Researcher: The target is a TIGR00299 family protein from Caldicoprobacter: MKVIETNIDDMSGEFLGFLMELLLQHNALDVWYTPIYMKKNRPGVKVSVLCHPQDQEKLEDILLRETTTLGVRSYSAFRKTLQRQWIKVSTRYGYIRIKVAYGDGVFKAAPEYEDCRLASRTYGVSLREIYDEAMQEFSKLDIKLKVLESNV

The starting design is a 90-residue minibinder: GEDDEEEEREERRLQREIQRLADELLDLLIELKRRARNGKERREVAEAIREFFRIQAIYAESDNTSPGLRRIIRLMERLIRKIEEELRRR

How does it sit?

Modeller: All structures and outcomes here are computed, and none has been measured. Binder L26, L29 and I30 in helix 1, with I49 and F53 in helix 2, cover a target helix bearing L141, L145 and L148. Binder D23 and D27 form salt bridges with target K144, and binder K33 hydrogen-bonds to the backbone nearby. On the target's strands, K88 meets binder Y59, S62 and N64, while S90 and Y95 meet binder Q15.

Researcher: What does the swap I49E do?

Modeller: It ranks far worse, so the start remains the running best. The isoleucine lies against target L148, and with glutamate the model finds no reliable placement. A charge is probably costly in this greasy contact.

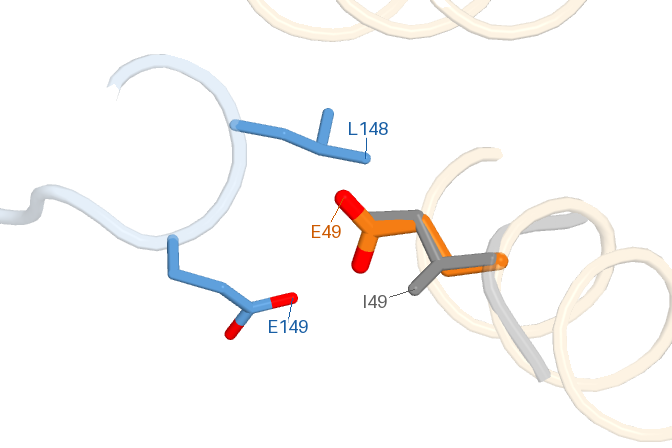
I49E overlaid on the earlier pose near target L148 and E149, with old side chains gray, new ones orange and target residues blue. In every panel, a dashed line is a polar contact in that particular model; the description keeps to bonds found in a majority of the models.

Researcher: And Q19E with L69D?

Modeller: Computed binding goes up, making this the running best. Binder position 19, in helix 1, goes from grazing several target residues to grazing only S90. Position 69, in helix 3, loses its faint touch on target Y95, while binder Q56 gains contact with target I87. These small shifts don't clearly explain the gain.

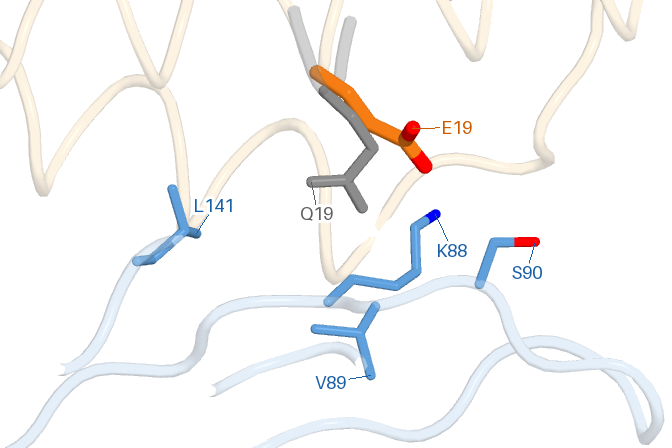
Q19E beside target K88, V89, S90 and L141.

Researcher: What about E19S, L26V, I30M and Q56F?

Modeller: They rank far worse, with no dependable pose. Binder L26 and I30 flank target K144 and reach the neighbouring leucines. A shorter valine and a flexible methionine may loosen that fit, though the other swaps could contribute.

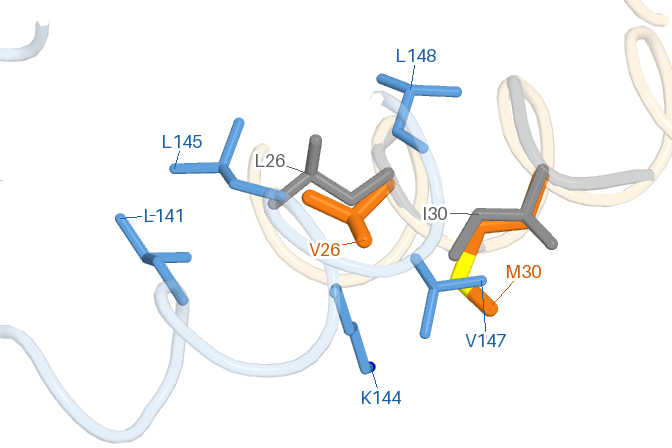
L26V and I30M on the earlier pose, along target L141, K144, L145 and L148.

Researcher: How do E19P, F53Y, Q56F and Y59L fare?

Modeller: The design is predicted to bind far worse, and its position becomes uncertain. Proline could disrupt helix 1, tyrosine adds a hydroxyl where binder F53 meets target Y102 and L145, and leucine removes the ring beside target K88. Any of these might matter.

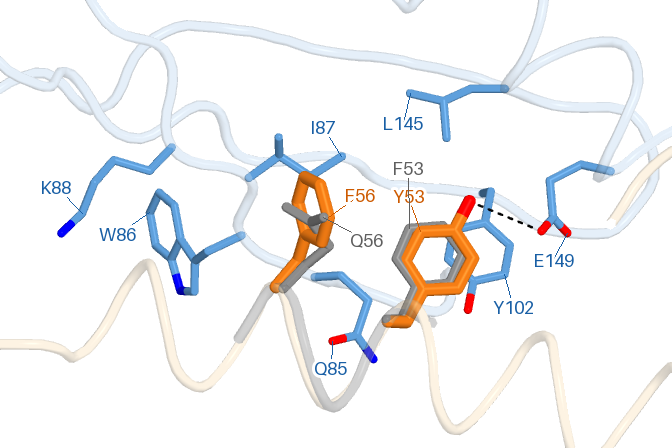
F53Y and Q56F near target Q85, I87, Y102 and L145.

Researcher: Suppose the step is L29V, I49Q, F52K and F53Y.

Modeller: Computed binding falls steeply, leaving no convincing complex. Binder L29 and I49 both cover target L148, and binder F52 skims target L145. Polar side chains plausibly suit these leucines poorly, as I49E suggests, but no swap is isolated.

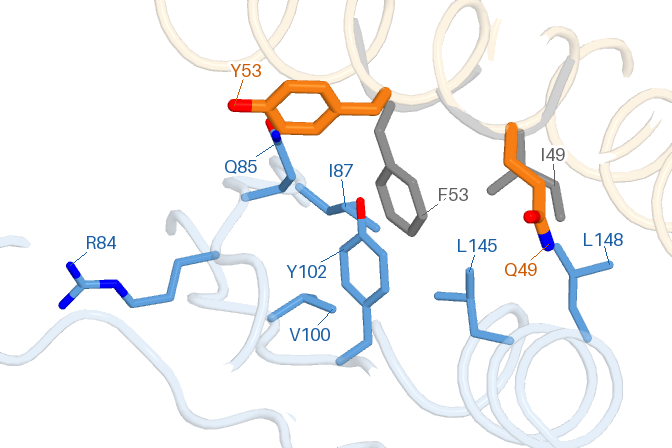
F53Y and I49Q on the earlier pose, near target Y102, L145 and L148.

Researcher: What comes of E19D, L26Q, Q56L and Y59H?

Modeller: That combination ranks far worse and has no settled placement. Glutamine puts a polar amide where binder L26 lies between target L141 and L145, which is one suspect. The binder's contacts with target I87 and K88 are being altered too.

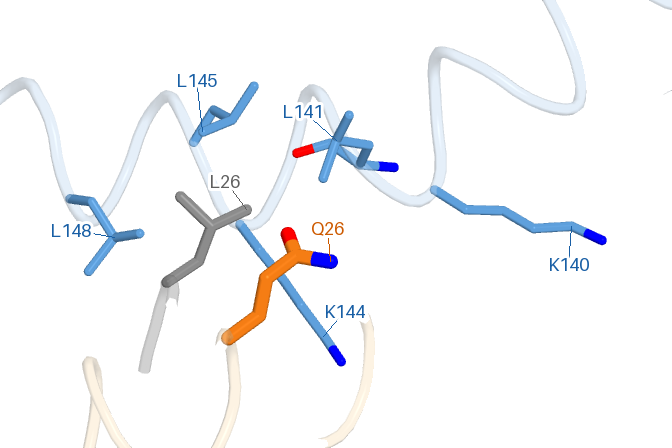
L26Q beside target L141, K144 and L145.

Researcher: And E19D, D23S, L29Q and F52L?

Modeller: They are predicted to impair binding severely, and the pose is unresolved. Serine cannot keep binder D23's salt bridge to target K144, and glutamine makes the cover on target L148 more polar. The two effects may add up.

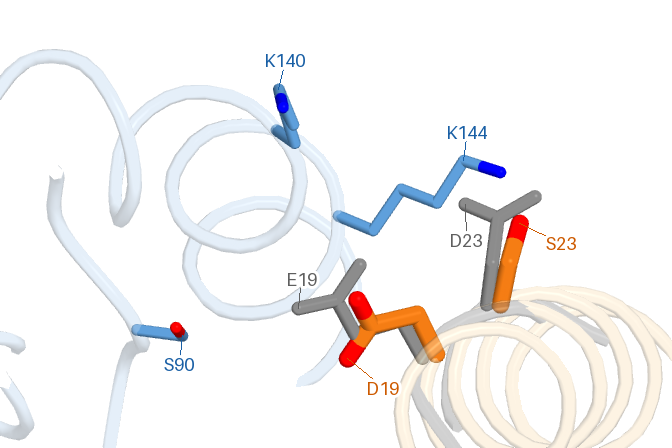
D23S and E19D on the earlier pose, near target S90, K140 and K144.

Researcher: What does Y59W do alone?

Modeller: It ranks far worse. The tryptophan, in helix 2, keeps its contact and backbone hydrogen bond with target K88 and reaches target Y95, while binder A60 gains target R97. However, binder D27 stops nestling against target K144, and binder F53 leaves target Y102. The larger ring may shift the binder at the expense of those contacts.

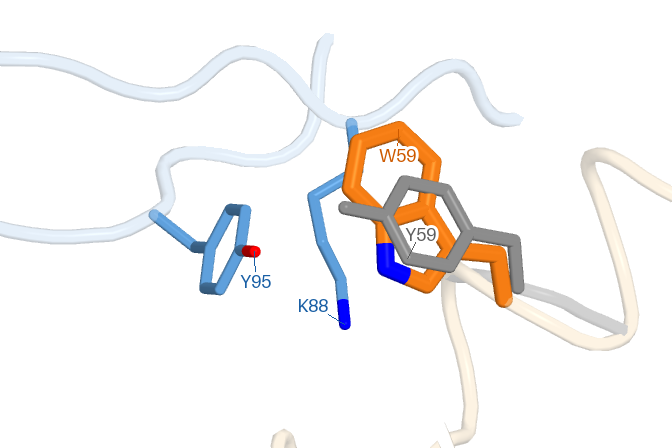
Y59W with target K88 and Y95.

Researcher: How about L26R, L29K, F53M and A60D?

Modeller: Computed binding drops sharply, and no trustworthy pose emerges. Binder positions 26 and 29 now present positive charges to the target's leucines, close to its K144. That seems a poor match, although positions 53 and 60 also change.

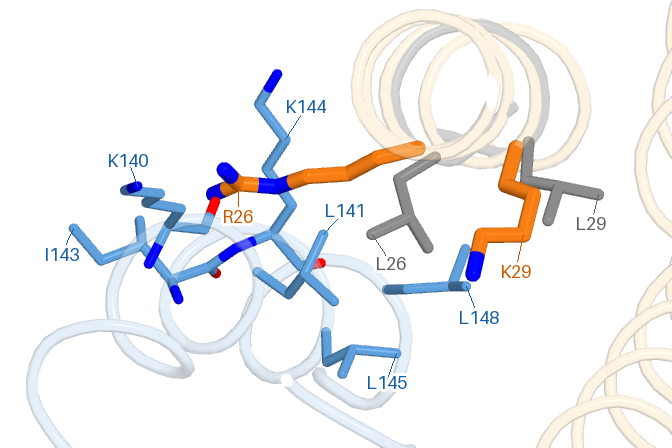
L26R and L29K on the earlier pose, facing target L141, K144, L145 and L148.

Researcher: Where do Q15W, L26W, I30D and F53H lead?

Modeller: To a far worse rank, without a reliable complex. Tryptophan replaces binder Q15, which hydrogen-bonds to target Y95, and aspartate replaces the isoleucine against target V147 and L148. Buried charge or crowding at binder position 26 could also be responsible.

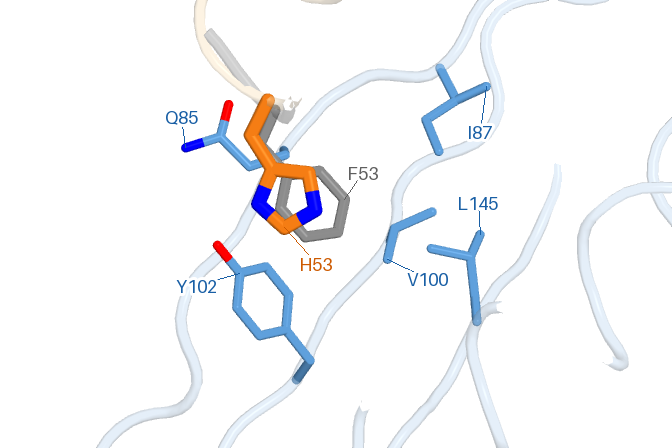
F53H on the earlier pose, among target Q85, I87, Y102 and L145.

Researcher: And D23Q, L26F, D27V and A60V?

Modeller: This variant is predicted to bind far worse, with its docking unclear. Both acids that pair with target K144 are gone, which may matter, but the added bulk at binder positions 26 and 60 confounds that reading.

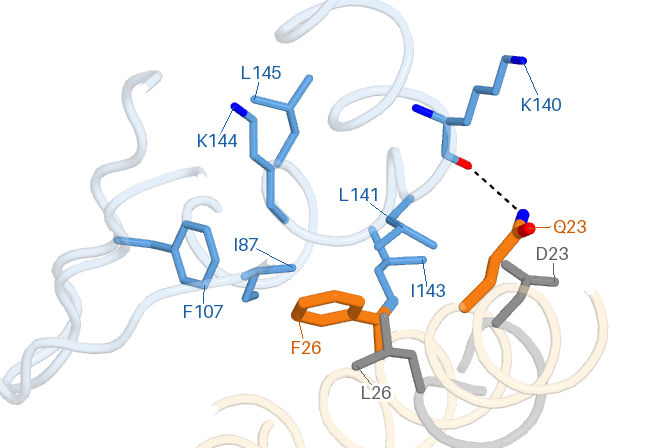
L26F and D23Q near target K140, L141, K144 and L145.

Researcher: What about D27G with A60W?

Modeller: The pair ranks far worse, and the binder cannot be placed with confidence. Glycine removes a salt bridge to target K144 and may destabilize helix 1. Tryptophan may not fit where binder A60 just brushes target W86, K88 and R97.

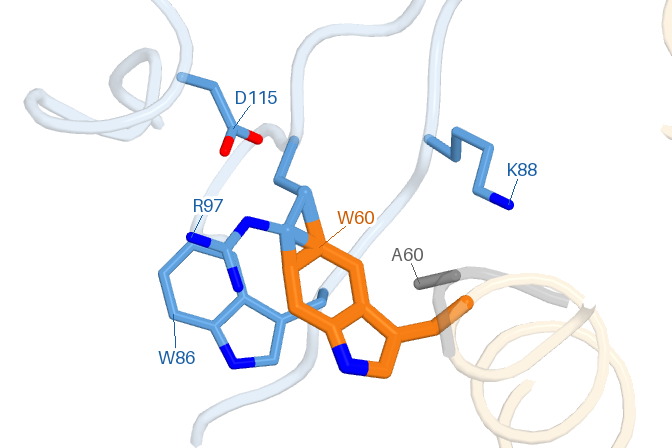
A60W beside target W86, K88 and R97.

Researcher: What follows from E19R, L29F, F52Y and F53M?

Modeller: Computed binding goes far down, with no firm pose to inspect. The step reverses the charge at binder position 19, reshapes the cover on target L148 and removes the ring at binder position 53. The contacts can't separate these effects.

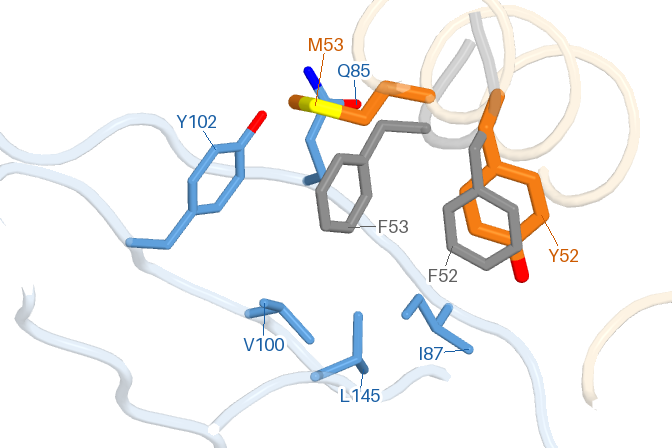
F53M and F52Y on the earlier pose, near target I87, Y102 and L145.

Researcher: And L29Q with F53G?

Modeller: They are predicted to impair binding greatly, leaving the pose in doubt. Glycine would empty the space by target Q85, Y102 and L145, while glutamine offers target L148 a polar partner. Lost hydrophobic burial is a likely cause.

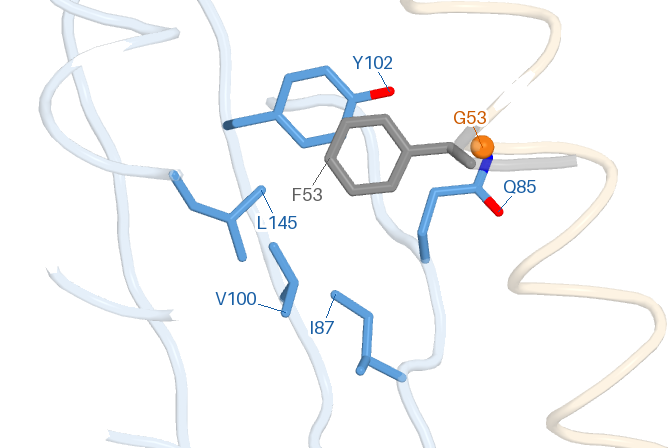
F53G on the earlier pose, with target Q85, Y102 and L145.

Researcher: What does F53W do alone?

Modeller: It ranks better and becomes the running best. The indole keeps target Q85, Y102 and L145, extends to I87 and hydrogen-bonds to E149. This site appears to have room for a larger ring and a partner for its NH. The gain comes despite binder E19 now lying near the like-charged target E137.

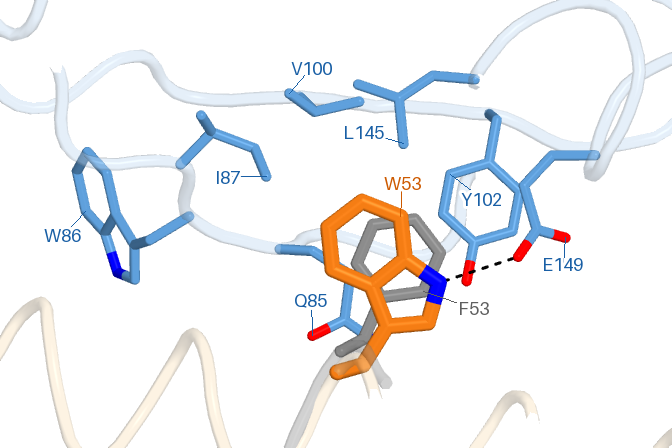
F53W among target Q85, I87, Y102, L145 and E149.

Researcher: How do D27Q, K33R, S62T and D69N compare with that?

Modeller: They rank worse, so the running best stays. Binder Q27 still touches target K144 but loses the salt bridge. Binder R33 hydrogen-bonds to the backbone of target V147 as well as L148, T62 keeps the bond to target K88, and N69 still only grazes target Y95. The lost charge pair is a plausible cause, though it isn't isolated.

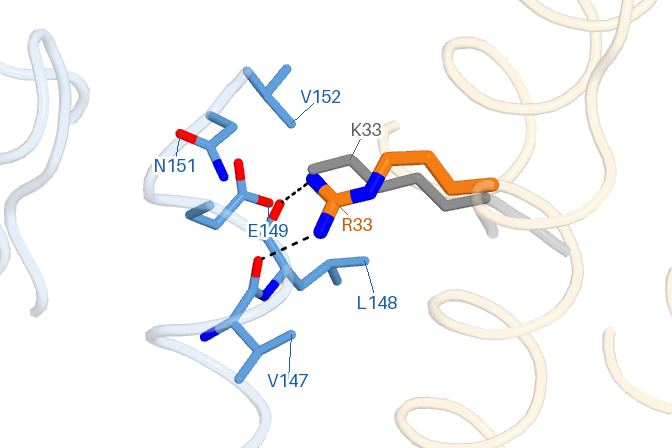
K33R beside target V147, L148 and E149.

Researcher: And Q15S, R16A, Y59F and S66A?

Modeller: Together they are predicted to improve binding and are carried forward. Binder S15 keeps a hydrogen bond to target S90 and rests against Y95, without bonding to it as the glutamine does. Binder F59 preserves the tyrosine's contacts with target K88 and Y95, so the hydroxyl seems dispensable. Binder F52 gains target I87, and binder D69 gains target Y95. Binder positions 16 and 66 have no steady contact before or after, though alanine may favor their helices. No single swap can take the credit.

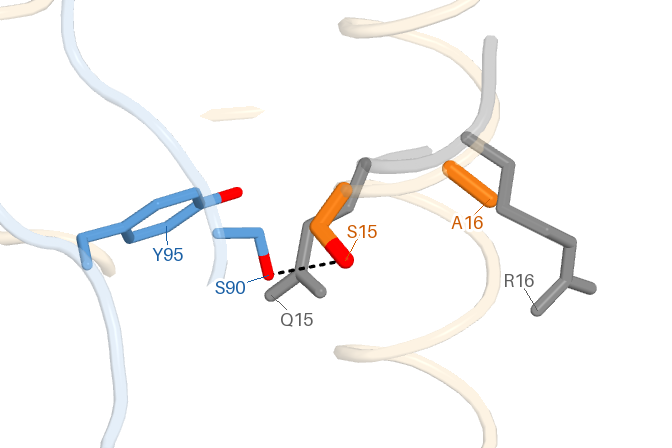
Q15S and R16A near target S90 and Y95.

Researcher: Which design is best overall?

Modeller: That one, carrying Q15S, R16A, Q19E, F53W, Y59F, S66A and L69D. It ranks far better than the start, and its predicted interface is confident: GEDDEEEEREERRLSAEIERLADELLDLLIELKRRARNGKERREVAEAIREFWRIQAIFAESDNTAPGDRRIIRLMERLIRKIEEELRRR

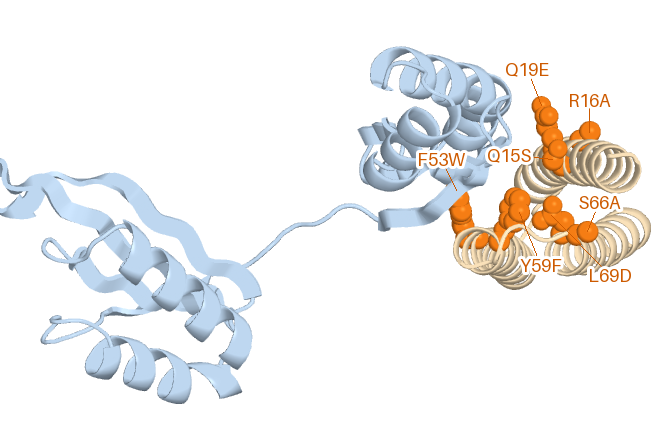
The final complex, with the target pale blue, the binder pale orange and side chains that differ from the start as orange spheres.

Researcher: So what does this target want from a binder?

Modeller: The predictions favor aliphatic side chains at binder positions 26, 29, 30 and 49, covering the target's L141, L145 and L148. They favor tryptophan at 53, reaching target I87 and E149, with phenylalanine beside it at 52. Acids at 23 and 27 pair with target K144, and in the final model binder E19 pairs with target K140.

Along the target's strands, they favor a phenylalanine-sized ring at binder position 59, a small residue at 60, and polar groups at 15, 62, 64 and 69 to hydrogen-bond with target S90, K88 and Y95.

The clearest things to avoid are glutamate at binder position 49 and tryptophan at 59, each of which ranks far worse alone. Making the rest of the hydrophobic patch polar, or removing the acids facing target K144, also looks unfavorable, though that evidence comes from combined swaps.